# Designing a minibinder around a glutamate on glutathione transferase

One glutamate stands out at this site on glutathione transferase. It sits in a helix of the target, where a serine, a glutamine and a like-charged aspartate of an 86-residue minibinder gather around it. All structures here are modelled, and computation, with no measurement, decides whether a mutation strengthens binding, weakens it or leaves it alone.

Target sequence: MSSGLVLYGYWRSSAAYRVRIALNLKGLAWEGRPVHLVKDGGQQHAPDYAAMNPQQLVPSLRDGERVLTQSLAIMEYLDETRPEPPLLPADAEGRTRVRALAQLVACDIHPLGNLRVLQYLERELGADEARRGAWSRHWIAIGFAAMEAMLAGHAATGRYCHGDAPGLADACLVPQVYNARRWKLPLDDYPTIRRIDEACNALEAFRAAAPEAQVDAPVG

Starting binder: MSEREKLFERMLKSADSEYFDVFQIYDKVGEFTDEDIDRLFRRFLSNVKKGNEDSIEYVKAIIKMLRTEGKEDLVEKYRRIFERVQ

A model of the two together, with the target as the first chain:
Amino acid sequence: MSSGLVLYGYWRSSAAYRVRIALNLKGLAWEGRPVHLVKDGGQQHAPDYAAMNPQQLVPSLRDGERVLTQSLAIMEYLDETRPEPPLLPADAEGRTRVRALAQLVACDIHPLGNLRVLQYLERELGADEARRGAWSRHWIAIGFAAMEAMLAGHAATGRYCHGDAPGLADACLVPQVYNARRWKLPLDDYPTIRRIDEACNALEAFRAAAPEAQVDAPVG
Amino acid sequence: MSEREKLFERMLKSADSEYFDVFQIYDKVGEFTDEDIDRLFRRFLSNVKKGNEDSIEYVKAIIKMLRTEGKEDLVEKYRRIFERVQ
């Protein structure tokens, strides 16, 4: 039986991908409702969607009468309301570390490569495809260098970002690695990130969340 | 020139870029006319013939999007054209 959760997203959206992973890791049933980010000038801009999410971004999560926005906030909401299995460790130091890794992706990498930023670079600043690609690769590379350093030398890094159970940081990392491959960023310099991404994608929760597995993904 | 036409022409100009973003195809091909799609397909196919291996992915992405759009006649047409180049 569905848990009554509705996720408004787009198959290749990085932030929506994070929430799909979290929902799947929690074993929650959810209904996907596509919001096409290009068709009709971007369906996220439609009046009914904008009323629900004033940022006009995906994802939005509906849980009964509640509408939640911001992927990190949504995932922590899910962790607080459906605590098992946890996305965060119990101790303050571990929680801080996992949040820092997650926020590095969600706050310092992804926003700079978001569709609306790339559209602004193209339309207002005249950046061509090569320059937008270089822009995206640059910010991913800087973020991944820091993240690799935080993971490689740390005793808390296990099979996943923090220990041997996937959590909030892994839910953010895997979509960012997907995006790095989209931009053809070589990943040779990030062996710990690559190892964790590979381990995550061996799990059904992550495979079922992949962009290509979504109902609105291209077929064939 | 309409906004769709401007978008198409910019995409066509970028088709030869080493770093062409395949998601442009997934996001935008449904907005284009069949004539626009034919021009785009043939540009990427030309790049395949010139040895651009990334354009194999782009040709396949166009065919996938045509199938998603229910344009089976074009899927069969372009699949056959692509097979002759391989």

That glutamate is the target's E129. Each step applies mutations to the running best, which at first is the starting binder. Mutated residues always belong to the binder.

## The loop and the helices on either side

Step 1 is S17R+D21V+D54Q. In the binder's loop, S17 grazes the target's E129 and A130. D21 is the aspartate near E129: it makes a backbone hydrogen bond to it, forms a salt bridge with target R182 and rests against W183. D54, in helix 4, brushes target K184.

The variant is predicted to bind much more weakly, and it has no reliable placement on the target. Valine cannot keep the salt bridge to R182, which may cost more than relieving the repulsion from E129 gains.

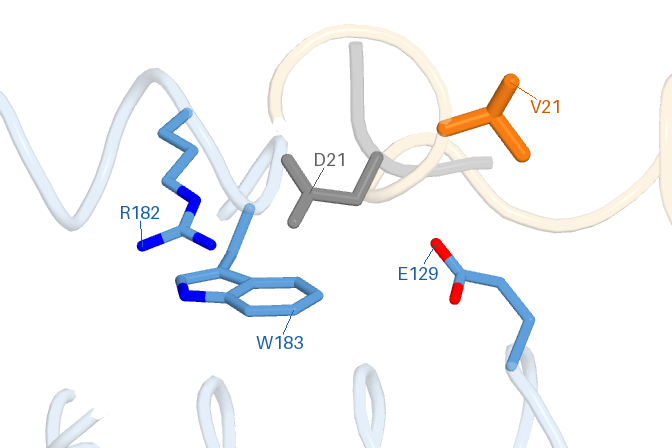
D21V near target E129, R182 and W183, with the variant laid onto the earlier pose, the old side chain gray, the new one orange and target residues blue. Throughout, dashed lines are the polar contacts of just the one model drawn; the discussion ignores those that don't recur across predictions.

Step 2 combines Y19N+Q24H+K64L. The loop's Y19 lies against target R137, Q24 in helix 2 hydrogen-bonds to target E129, and K64 in helix 4 runs along the target's tail, P218, V219 and G220.

Predicted affinity decreases sharply. The bound arrangement is uncertain, and with three separate patches altered, the loss of the tyrosine ring is only one possible cause.

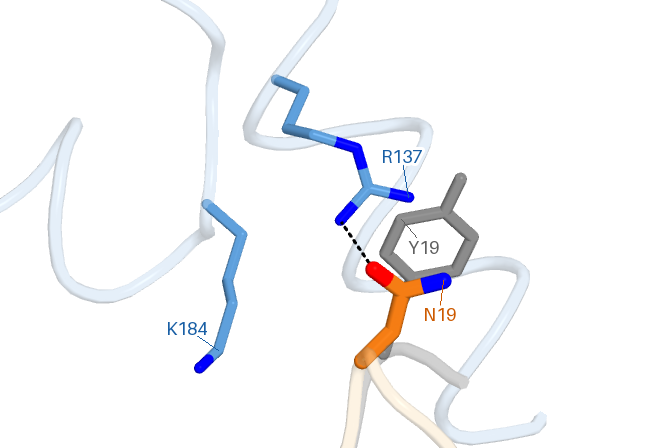
Y19N with target R137 and K184.

Step 3 is R10E+S17A+Y58F. R10, in helix 1, forms a salt bridge with target E122. S17 lightly touches target E129 and A130, and Y58 in helix 4 hydrogen-bonds to target K184.

Predicted binding is far weaker, with no dependable pose to inspect. Reversing the charge at position 10 would set an acid opposite E122, and phenylalanine lacks tyrosine's hydrogen-bonding hydroxyl. Either could contribute.

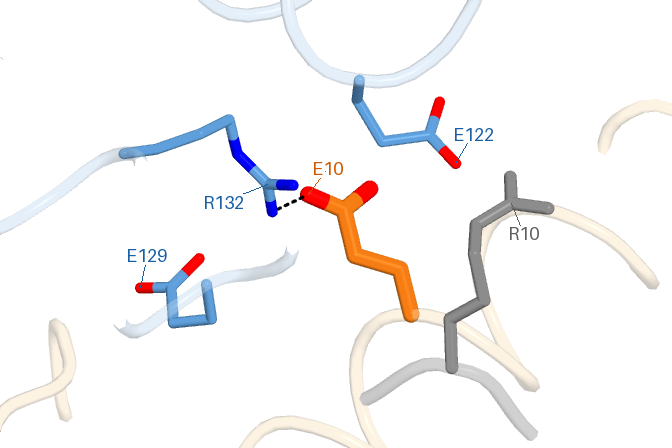
R10E with target E122, E129 and R132.

In step 4, F20W+D54S+M65E, the loop's F20 starts out skimming target E129 and K184. D54 also just reaches K184, while M65 in helix 4 sits against target P218.

The set is computed to be strongly unfavorable, and the new contacts cannot be assigned. A charged glutamate is plausibly a poor substitute for methionine against a nonpolar proline ring, though the bulkier tryptophan may matter too.

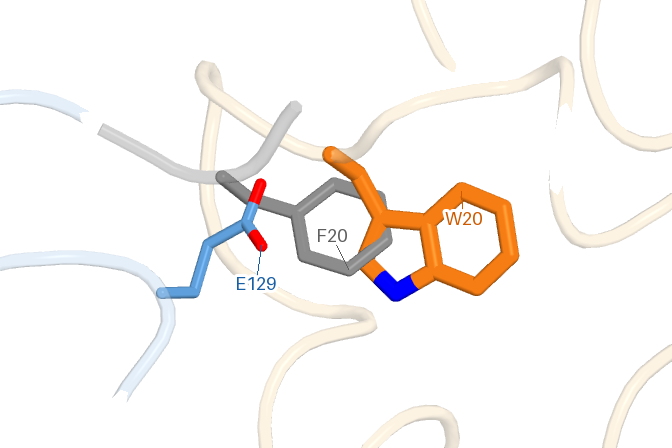
F20W beside target E129.

## Helix 2 and the edges of the interface

Step 5 pairs Y26F+E53S. Y26, in helix 2, nestles against the target's W11 and P218, whereas E53 in helix 4 has no lasting contact with the target.

This variant is predicted to bind much more weakly and settles into no clear pose. Phenylalanine keeps the aromatic ring, so the known contacts do not explain the drop.

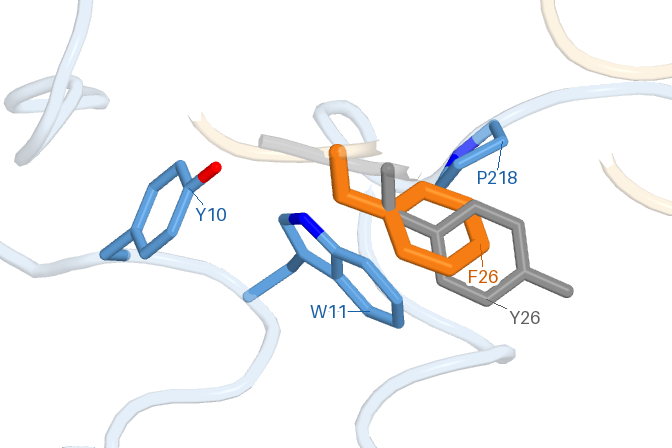
Y26F, laid onto the earlier pose, with target Y10, W11 and P218.

Step 6, F20G+E31D, changes two residues on the fringe. F20 makes glancing contact with target E129 and K184, as E31 in helix 2 does with target K39 and D40.

Predicted affinity decreases steeply, and the binder's position becomes uncertain. Such light contacts hardly account for that, but glycine may leave the loop too flexible to hold its neighbors in place.

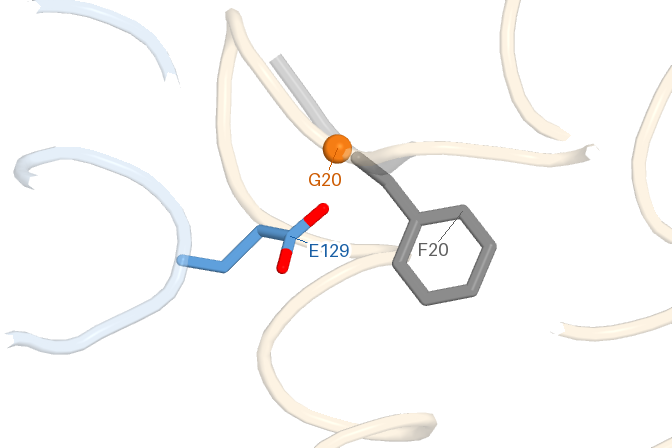
F20G, laid onto the earlier pose, with target E129.

Step 7 is S17N+F23D. S17 sits at the margin by target E129 and A130, while F23 in helix 2 presses its ring against target R12, Y178 and R182.

Predicted binding is weaker, and no trustworthy pose emerges. An aspartate might seem a natural partner for arginines, but this patch may prefer a side chain that covers their flat faces and the tyrosine ring.

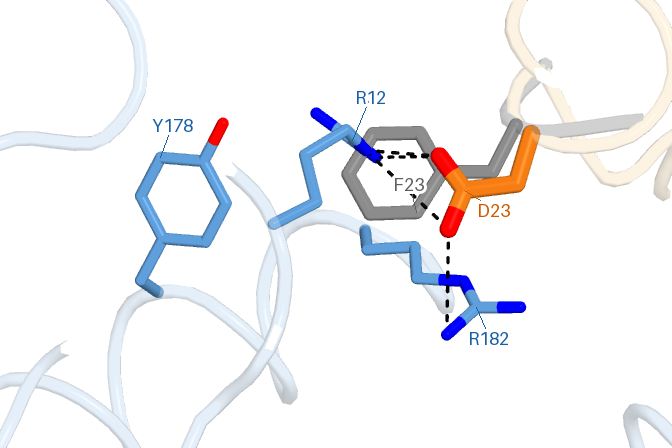
F23D with target R12, Y178 and R182.

Step 8 makes D34E+F41Y in helix 3, where neither original residue keeps in touch with the target.

The pair is computed to be unfavorable and leaves the docking unresolved. Contacts offer no explanation, although an effect on the binder's own fold is possible.

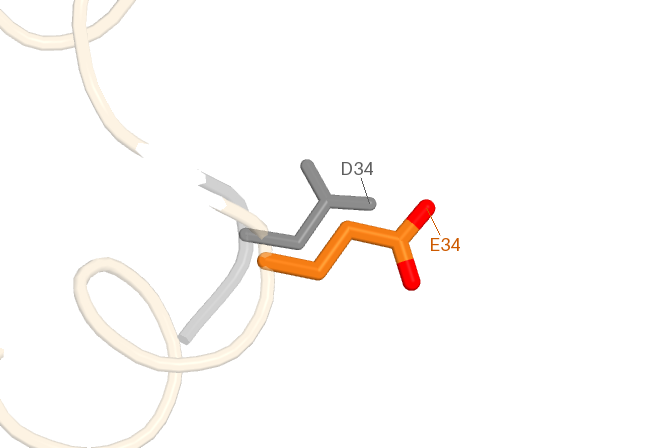
D34E, with no target residue near enough to draw.

Step 9, D54W+T68Y, puts two large aromatics on helix 4. D54 only brushes target K184, and T68 hydrogen-bonds to the backbone of target V219.

Predicted affinity decreases, again without a well-defined complex. Tyrosine carries its hydroxyl much farther out than threonine does, so it probably cannot make the same bond.

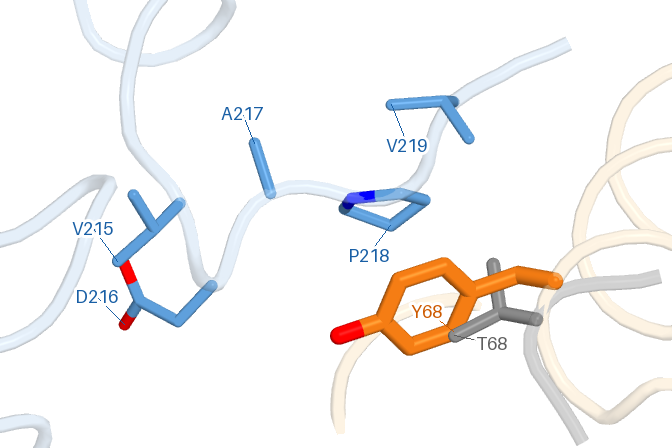
T68Y with the target stretch from V215 to V219.

Step 10 returns to helix 2 with Q24R+K28Y. Q24 has its hydrogen bond to target E129, and K28 scarcely reaches target V38.

The variant is predicted to bind much more tightly and becomes the running best, carrying both mutations forward. R24 forms salt bridges with target E122 and E129, though it also comes near the positive R132. Y28 lies against V38. A cation probably suits the paired acids better than a neutral amide, and a ring offers valine a broader nonpolar face than lysine does. Since the mutations arrive together, neither gets sole credit.

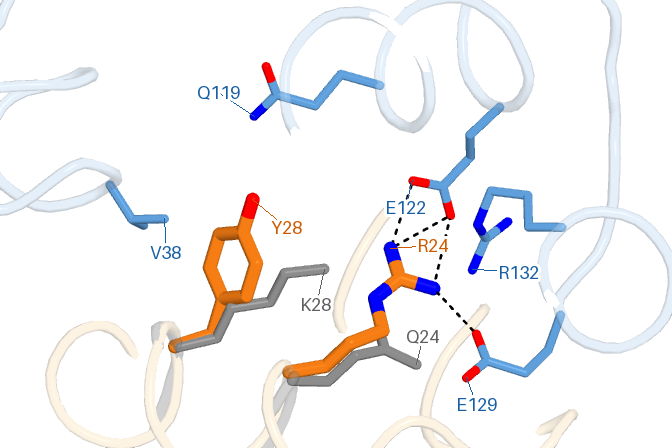
Q24R+K28Y with target V38, Q119, E122, E129 and R132.

## Salt bridges and nonpolar patches

Step 11 tries D21Q+Y28F+K64Y on the new running best. D21 holds its salt bridge to target R182, along with its contacts to E129 and W183. Y28 covers target V38, and K64 follows the target's tail.

Predicted binding is far weaker, and the model cannot place the binder with any certainty. Like valine earlier, glutamine removes the charge at position 21, which hints that pairing with R182 matters. This is also another loss involving K64, so the cause stays open.

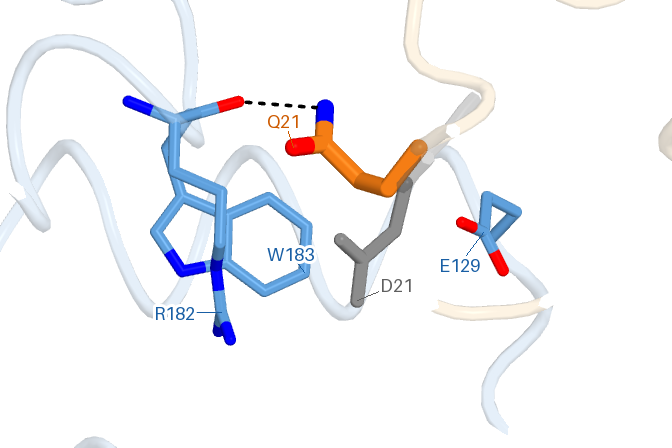
D21Q with target E129, R182 and W183.

Step 12 is L7W+R10K+M65L. In helix 1, L7 grazes target E122, while R10 both leans on that glutamate and pairs with its charge. M65 meets target P218.

The combination is computed to be highly unfavorable. None of the new side chains holds a steady contact with the target. Lysine keeps the charge and leucine stays nonpolar, so reach and shape may count as much as chemical class here.

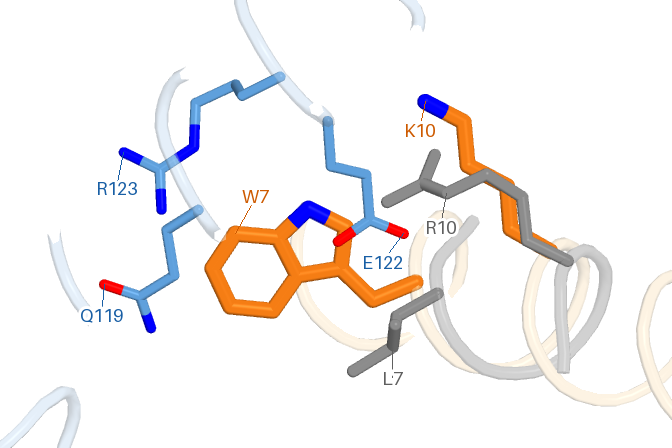
R10K and L7W with target Q119, E122 and R123.

Step 13 brings S14G+F23M+V29L. S14 in helix 1 rests on target E129, F23 occupies the patch formed by target R12, Y178 and R182, and V29 in helix 2 has no stable target contact.

Predicted affinity increases, and all three mutations join the running best. M23 keeps the ring's partners and also reaches target W11. G14 only skims E129, and L29 stays out of contact. Elsewhere, the binder's S17 settles against E129, its D54 meets target K184, and its D21 no longer holds its charge close to E129. Flexible methionine may fit the patch better, or glycine may give the loop room to shift, but this step cannot separate the two.

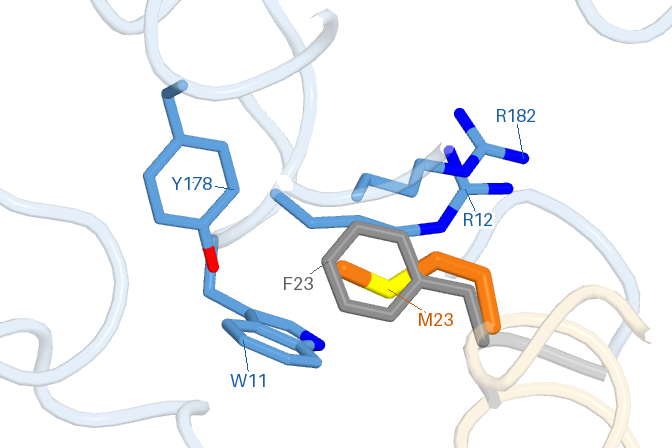
F23M with target W11, R12, Y178 and R182.

## The target's paired glutamates and its tail

Step 14 is R24D+K64R. R24 bridges target E122 and E129 while lying against the like-charged R132, and K64 contacts target P218, V219 and G220.

The variant is predicted to bind much more weakly. D24 loses the salt bridges and puts a negative charge beside E129, and the packing recently gained by the binder's S17 and D54 disappears. R64 keeps the tail contacts and adds a hydrogen bond to the V219 backbone, while the binder's R67 also comes to rest on V219. The charge reversal is therefore the likelier cause.

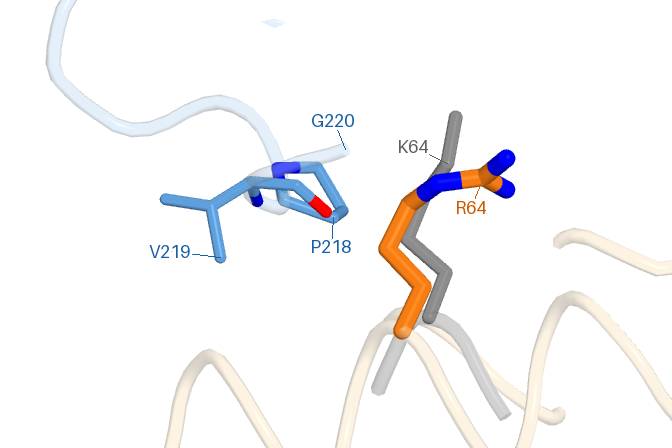
K64R with target P218, V219 and G220.

Step 15 makes R4F+R10Q in helix 1. R4 just touches target V38. R10 has its salt bridge and packing with target E122, close to the positive R123.

Predicted affinity decreases greatly. Neither new residue stays in contact with the target. The binder's T68 gains target P218, but M23 loses target W11 and D54 loses its packing on target K184. Neutral glutamine cannot replace the salt bridge, and that loss may let the whole binder shift.

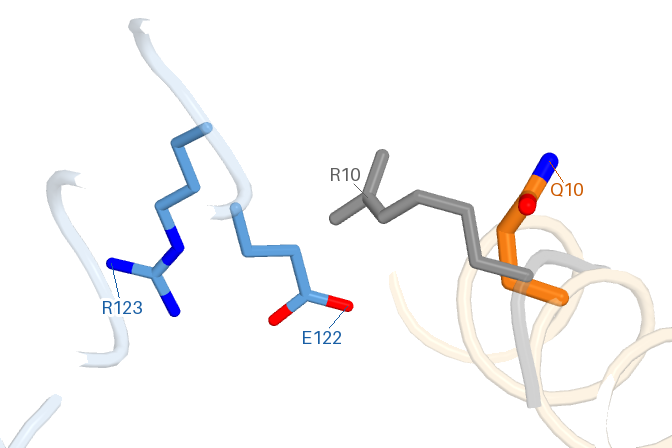
R10Q with target E122 and R123.

Step 16 is R10Y+R67E. R10 again begins paired with target E122, and R67 in helix 4 makes faint contact with target G220.

Predicted binding is much weaker. Y10 still lies against E122 but forms no salt bridge, and E67 has no steady partner on the target. The binder's T68 loses its hydrogen bond to target V219, and the charge of D21 is back near target E129. Packing alone seems insufficient at position 10, although E67 may share the blame.

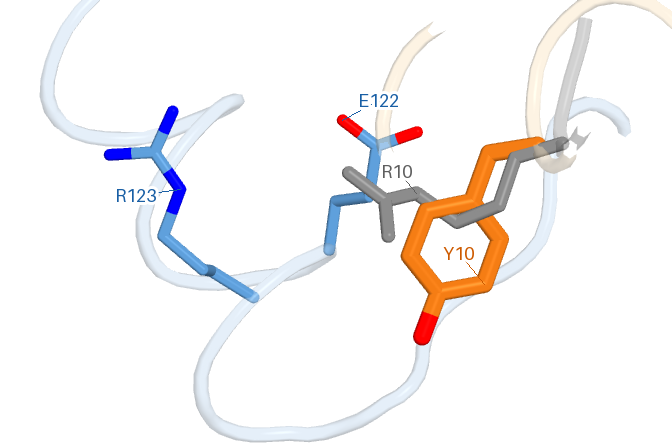
R10Y with target E122 and R123.

## The whole interface

The best design overall comes from step 13. It carries S14G+F23M+Q24R+K28Y+V29L and is predicted to bind much more tightly than the starting binder, through an interface modelled with confidence.

Final binder: MSEREKLFERMLKGADSEYFDVMRIYDYLGEFTDEDIDRLFRRFLSNVKKGNEDSIEYVKAIIKMLRTEGKEDLVEKYRRIFERVQ

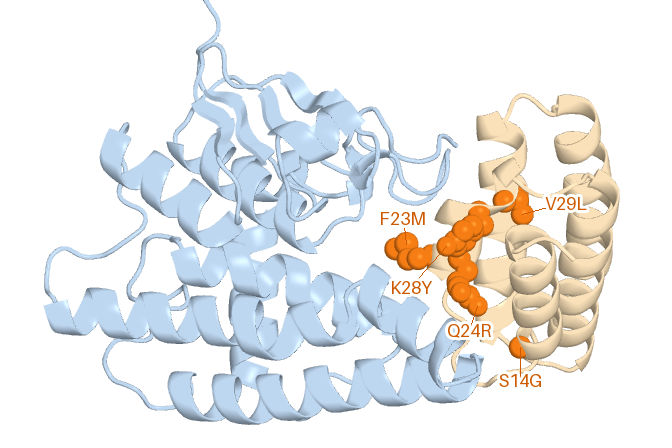
The final complex, with the target pale blue, the binder pale orange and side chains that differ from the start as orange spheres.

The predictions favor arginines at binder positions 10 and 24, with R10 pairing with target E122 and R24 spanning E122 and E129. They favor aspartates opposite the target's arginines: D21 pairs with R132 and R182 in the final complex, and D27, which is never varied, pairs with R12.

Helix 2 supplies much of the packing. The favored design has nonpolar methionine at 23 against target W11, R12, Y178 and R182, tyrosine at 26 against target W11 and P218, and tyrosine at 28, which covers target V38 and hydrogen-bonds to Q119. The binder's loop keeps its aromatics at 19 and 20, while K64, M65 and T68 hold the target's tail through packing and a backbone hydrogen bond.

Because every step changes several residues, each single-position preference is an inference. With that limit, the predictions argue against acids at 10, 23, 24 or 65, against neutralizing position 21, and against assuming that a similar side chain will do, such as lysine at 10, phenylalanine at 26 or leucine at 65.